# Designing a minibinder for a DUF6508 domain-containing protein from Methanomicrobiaceae

Target sequence: MTQMNSSSPLPLKQRLHVIAAFLPLFEHPGFTFGDWDEPEYVEPGVTTMPDFQFSGVAYAFIKTAYDHGWVCTDFNWPDWAHSPEAEGLRDDPEKMANATQEQLSRLLTVVIRQERFCEGALESAFESGLLTAICRRAVQLESVTDDGDV

Starting binder sequence: SEARRRELQKMLEEAYKDYLELLDKYAHKVELTPEMKQLMMDALNYMAIAQRYLDKENITDDDLELAQDAIWNSQAAQNQLEKLFKKAIEEANS

Computed backbone of the complex, before any changes:
């Protein structure tokens, strides 16, 4: 039997905190999520395609999301990404302002998992303001969450 | 596990069958737009990605999760394509 971690996840407040802590980093004027590599010549007439390279902060964000239960593999996230619920969370600030932790987790799952198939998905989510909005909502949720809540 | 791999292989084969049926049902009834063509390519590309993960010799649980993700992405592209086909047919009939 393959088991995911059988221990309880961190308390909800702590899981919110670790995402919320990225807000000041994402809002820093010099922050970039990453950069594209320069094309590389391999042989005459042949160049490599450029690759996107995540910053150290971006790697830390992705790792934090995985380590603290924000990336969920138990639902059909591509299908959900096209739902009116997901579209509303991305496009309507009032819906984001009322988003639950589960909804934030689903949004993060979509972009982090999609990155494995579409290089640049996370950068696009940062550029659109989505990742920053998720972190901002996590700050709000953390402020009203009790230490023992799960 | 090998049982999980076989389950996903079956899902992939069903997704491909569904793709062919979708095209058979609708593609000849519409003028294919660039968006429709992109979704057709996306559906096939995701199925190819899924197959590559499922064919790995030392397949990991992460590979199985990515194979499942790829199958789901293909199905999402097929669903979007179907919506576009139906919309185009409806508009042609109005």

All structures and binding outcomes here are computed predictions, not measurements.

## W72Y

The starting binder is the first parent sequence, the design a mutant must beat. Its W72, in helix 3, rests against target F75, N76, W77 and P78. After W72Y, does it bind more or less avidly?

Prediction: Much less avidly, it seems. The mutant has no reliable pose. Tyrosine's smaller ring may cover too little of this patch.

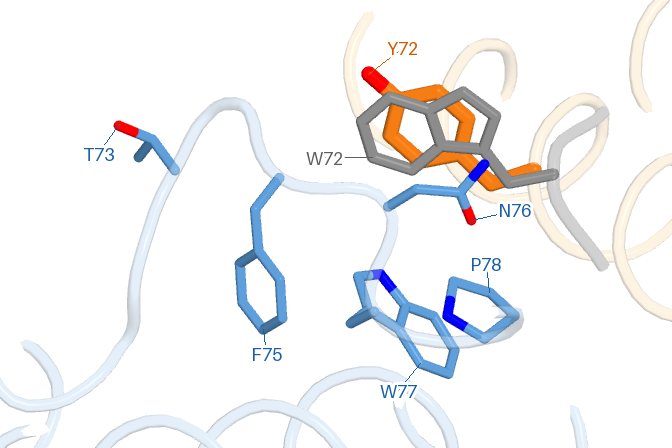
W72Y beside target F75, N76, W77 and P78, with the old side chain gray, the new one orange and target residues blue. Only one of the repeated predictions is pictured each time, with dashes for its possible hydrogen bonds; the text counts only contacts that most of the models share.

## Q80T

Binder Q80, in helix 3, lies against target H82. Does binding rise after Q80T?

Prediction: No, it stays about flat. The shorter threonine only grazes H82, suggesting that this contact contributes little. The parent sequence is kept.

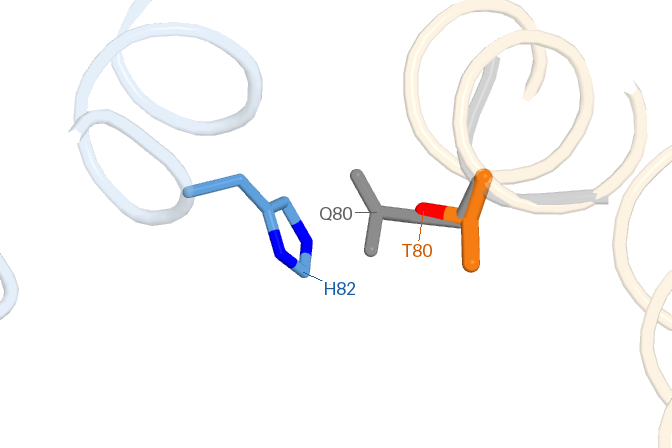
Q80T beside target H82.

## E65D+L66V+A76L

In binder helix 3, E65 touches target T73, L66 meets target R116 and F117, and A76 meets target P78. After these replacements, how well does the mutant bind?

Prediction: Probably less well than before. No dependable pose emerges. Shorter side chains at 65 and 66 might lose reach, or leucine might crowd position 76; the effects cannot be separated.

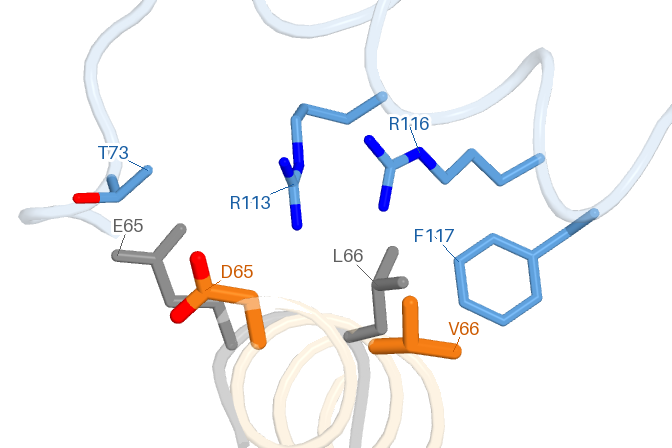
L66V and E65D near target T73, R113, R116 and F117.

## Y46H+L66M+D69Y

Binder Y46 (helix 2), L66 and D69 (helix 3) all touch target F117. Y46 also hydrogen-bonds to target Q114, while D69 hydrogen-bonds to target W77 and forms a salt bridge with target R113. Do these replacements affect binding?

Prediction: They seem to: binding weakens sharply. The pose becomes uncertain, perhaps because so much around target F117 changes at once.

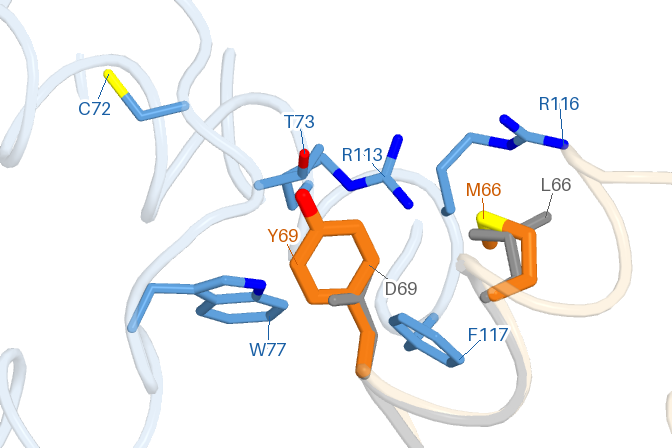
D69Y and L66M overlaid on the parent's pose, near target W77, R113, R116 and F117.

## Y46F+E65L+D69R

Binder Y46 contacts target Q114 and F117, E65 touches target T73, and D69 pairs with target R113. Could these replacements weaken the interaction?

Prediction: Yes, they likely weaken it greatly. No convincing pose is found. The new arginine could repel target R113, though losing the Y46 hydroxyl or E65 charge may also matter.

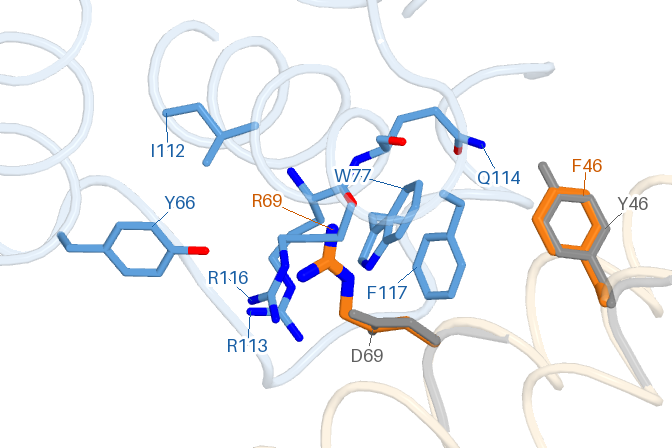
D69R and Y46F overlaid on the parent's pose, near target W77, R113, Q114 and F117.

## L66K

Binder L66 nestles against target R116 and F117. After L66K, does the binder bind more or less avidly?

Prediction: Far less avidly, it seems. The mutant lacks a trustworthy pose. Lysine probably suits neither neighbor, bringing positive charge beside an arginine and removing hydrophobic cover from a ring.

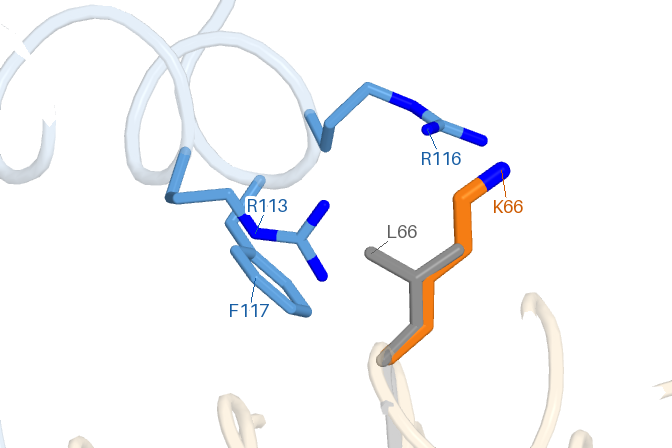
L66K overlaid on the parent's pose, near target R113, R116 and F117.

## N73G

Binder N73, in helix 3, leans on target P78. Does binding rise after N73G?

Prediction: No, it falls. Glycine hardly reaches P78. Having no side chain, it likely leaves a gap and may loosen the helix.

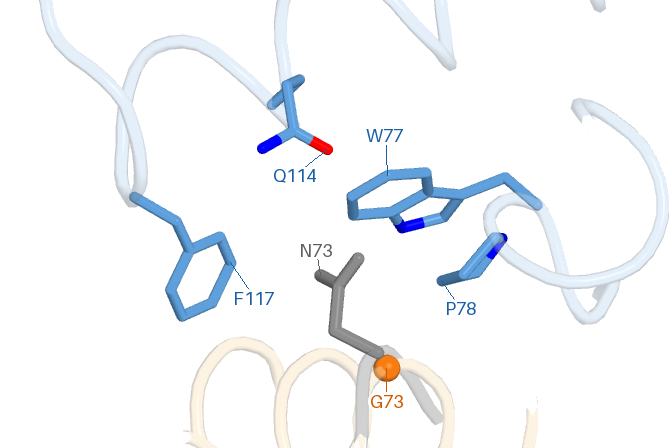
N73G near target W77, P78, Q114 and F117.

## D69Y

Binder D69 sits against target W77 and F117, hydrogen-bonding to W77 and pairing with target R113. After D69Y alone, how well does the mutant bind?

Prediction: Probably far less well. The pose is unreliable. Bulky, neutral tyrosine cannot form the salt bridge and may not fit. This replacement could by itself account for the result of Y46H+L66M+D69Y.

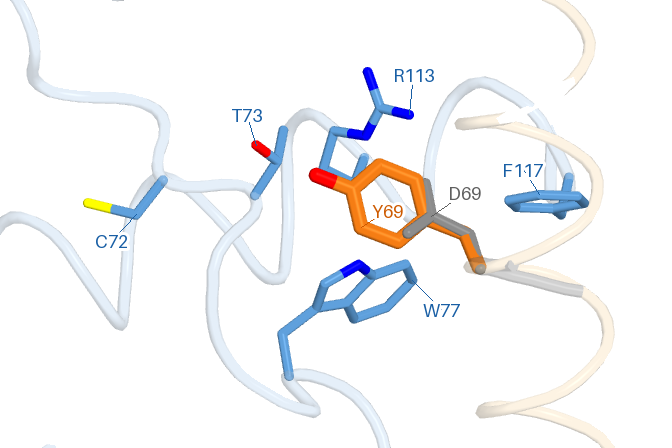
D69Y overlaid on the parent's pose, near target W77, R113 and F117.

## K17E+D61E+N79H

Binder K17 (helix 1) and D61 (helix 3) make no lasting target contact, while N79 (helix 3) brushes target D79. Do these replacements affect binding?

Prediction: They seem to: binding improves. Binder H79 now hydrogen-bonds to target D79, while neither glutamate gains a steady contact. That bond is a plausible cause, but it is not tested alone. This mutant becomes the parent sequence.

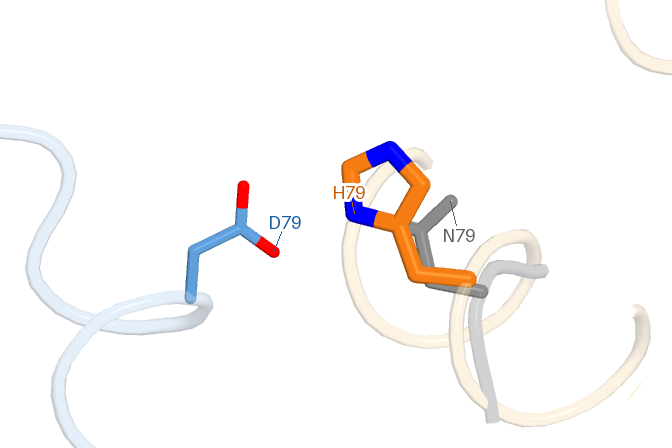
Binder N79H beside target D79.

## Q75K

Binder Q75, in helix 3, lightly touches target N76 and D79. Could Q75K weaken the interaction?

Prediction: Yes, it likely weakens it considerably. K75 holds no steady target contact, although binder E65 gains a salt bridge with target R113. The contacts do not explain so large a drop.

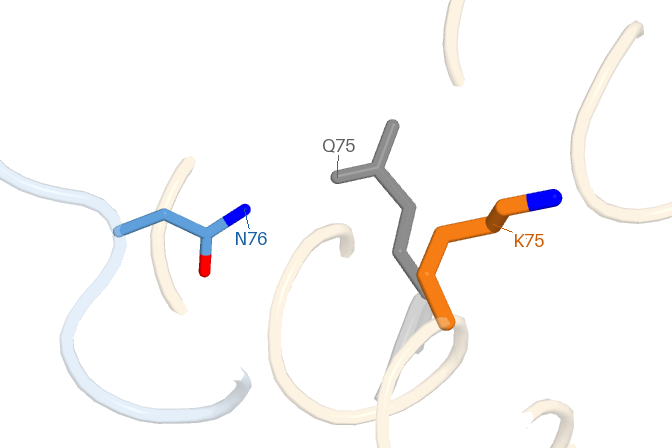
Q75K near target N76.

## Y46E

In the current parent sequence, binder Y46 rests on target F117. After Y46E, does the binder bind more or less avidly?

Prediction: Much less avidly, it seems. No credible pose remains. Charged glutamate is probably a poor substitute for an aromatic ring against phenylalanine.

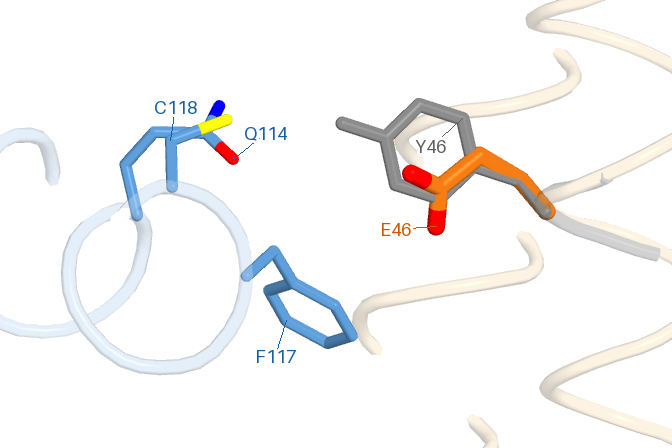
Y46E overlaid on the parent's pose, near target Q114, F117 and C118.

## N73Y

Binder N73 now touches target P78 and hydrogen-bonds to target Q114. Does binding rise after N73Y?

Prediction: No, it falls. Yet Y73 keeps both contacts and adds target W77 and F117. Binder E65 also gains a salt bridge with target R113, and Q75 a hydrogen bond to target N76. These gains leave the decline unexplained, though the large ring may fit awkwardly.

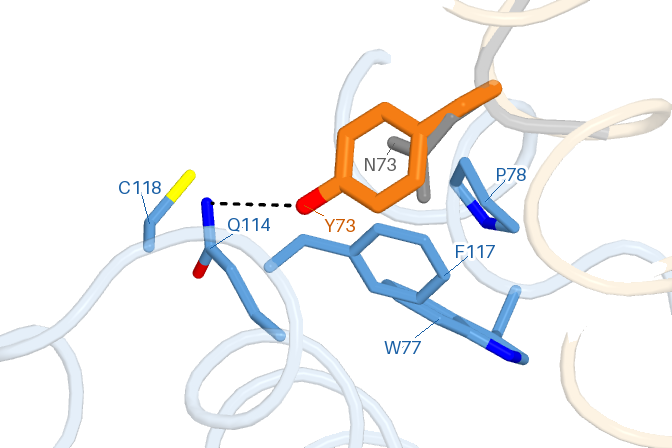
N73Y among target W77, P78, Q114 and F117.

## D69A+A70R+W72E

In binder helix 3, D69 engages target W77, R113 and F117, A70 abuts target F117, and W72 spans target F75 through P78. After these replacements, how well does the mutant bind?

Prediction: Probably far less well. Its placement is uncertain. Losing the salt bridge, crowding position 70 and removing the tryptophan ring could each contribute.

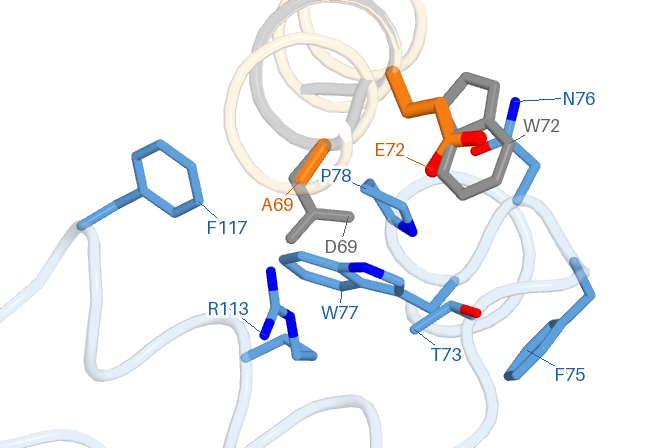
W72E and D69A overlaid on the parent's pose, near target F75, N76, W77, P78 and R113.

## N73L

Binder N73 contacts target P78 and hydrogen-bonds to target Q114. Does N73L affect binding?

Prediction: It seems to: binding improves greatly. L73 gives up the hydrogen bond and settles against target W77, P78 and F117. Tyrosine reaches these too and glycine offers almost nothing, so the site appears to favor a medium-sized hydrophobic group. This mutant becomes the parent sequence.

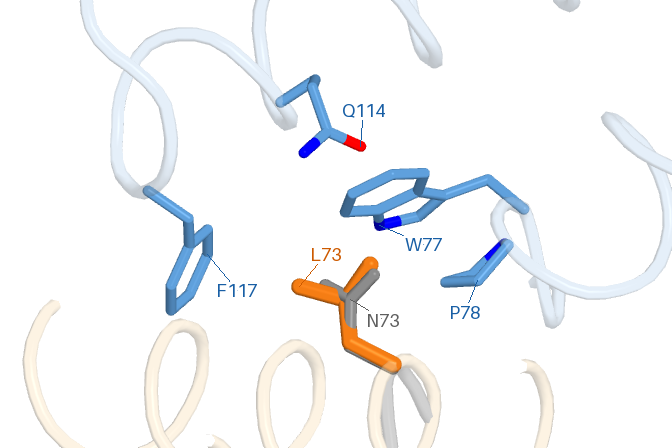
N73L among target W77, P78, Q114 and F117.

## I49M+L66F+Q80T

Binder I49, in helix 2, touches target F117, L66 meets target R116 and F117, and Q80 meets target H82. Could these replacements weaken the interaction?

Prediction: Yes, they likely weaken it greatly. M49 and F66 keep the same partners, T80 skims target H82, and binder E65 gains a salt bridge with target R113. Since Q80T changed little in an earlier parent, poorer fit around F117 is the likelier cause.

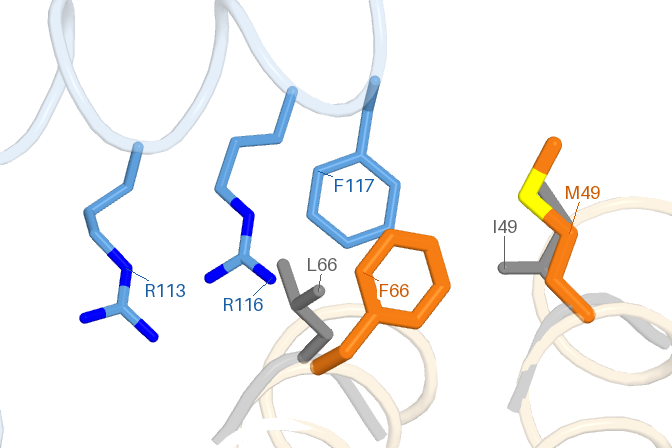
L66F and I49M near target R113, R116 and F117.

## Y46L

Binder Y46 lies against target F117. After Y46L, does the binder bind more or less avidly?

Prediction: Far less avidly, it seems. Leucine scarcely reaches F117. Together with Y46E, this suggests that tyrosine's reach and flat ring matter, beyond hydrophobicity alone.

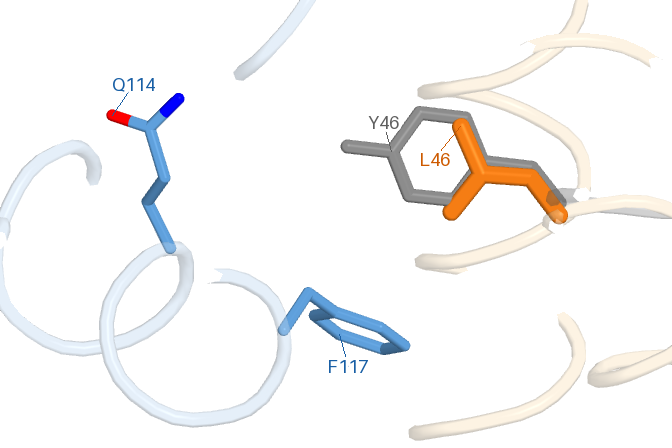
Y46L near target Q114 and F117.

## I49T+E65A+A76L

Binder I49 touches target F117, E65 grazes target T73 and R113, and A76 meets target P78. Does binding rise after these replacements?

Prediction: No, it falls. T49 only brushes F117, and A65 only R113. L76 touches target P78 and H82, while binder H79 loses its hydrogen bond to target D79 and Q80 its packing against H82. Leucine may displace its neighbors, but thinner cover on F117 could also be responsible.

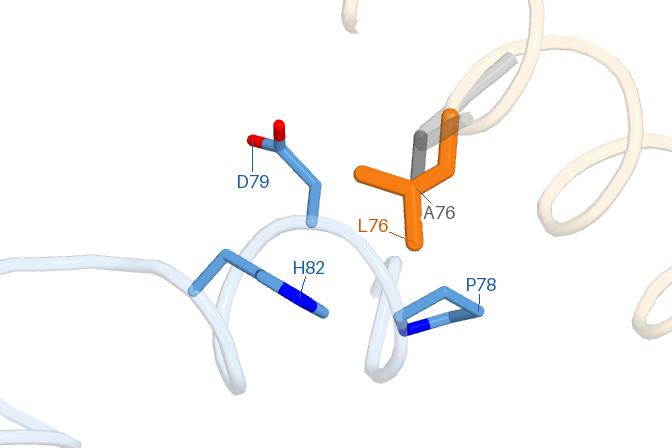
A76L near target P78, D79 and H82.

## M11E+L20K+M47K

Binder M11 and L20 (helix 1) and M47 (helix 2) have no persistent target contacts. After these replacements, how well does the mutant bind?

Prediction: Probably better than before. The new residues make no steady target contact either, so the interface offers no explanation. Charged side chains may suit these positions better within the binder itself. This mutant becomes the parent sequence.

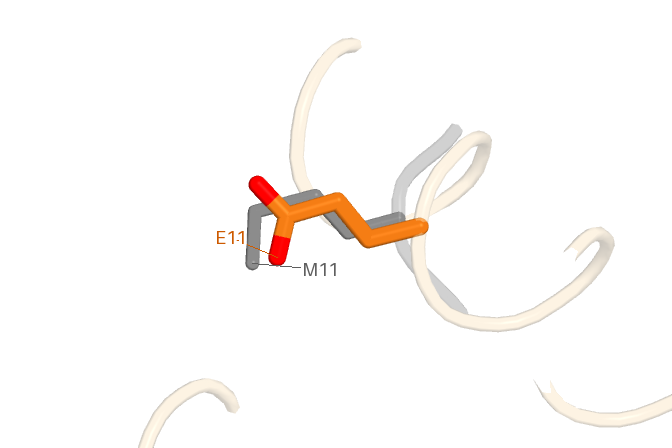
M11E, with no target residue close enough to draw.

## What the target wants

The best design carries K17E+D61E+N79H, N73L and M11E+L20K+M47K. It is predicted to bind far better than the starting binder, with a confidently modelled interface.

Final binder sequence: SEARRRELQKELEEAYEDYKELLDKYAHKVELTPEMKQLMMDALNYKAIAQRYLDKENITEDDLELAQDAIWLSQAAQHQLEKLFKKAIEEANS

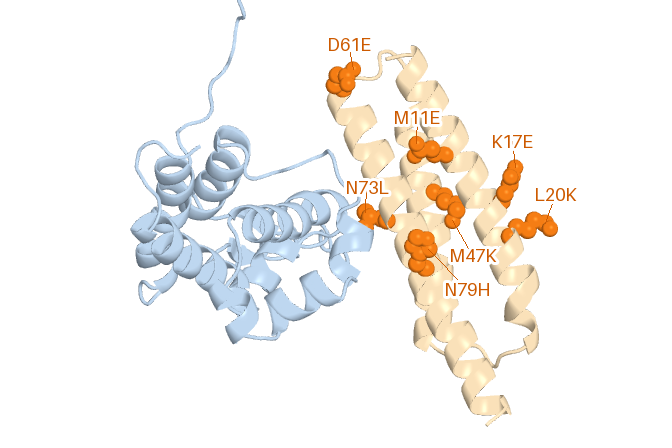
The final complex, with the target pale blue, the binder pale orange and side chains changed from the start as orange spheres.

The predictions favor close hydrophobic packing around target F117, supplied by binder Y46, I49, L66, A70 and L73. Position 46 appears to need tyrosine's reach, and position 73 a medium-sized nonpolar side chain that also meets target W77 and P78. Binder W72 lays a broad ring across target F75 through P78, with small A76 beside P78.

They also favor acidic groups facing the target's arginines. Binder D69 pairs with target R113 and hydrogen-bonds to target W77; binder D62 pairs with target R116, though it is never varied. At the edges, binder H79 bonds to target D79, E65 touches target T73, and Q80, which tolerates threonine, meets target H82.

The predictions argue against charge at binder positions 46 and 66, lysine at 75, tyrosine at 69 or 72, and glycine or tyrosine at 73. Extra contacts alone do not ensure better predicted binding.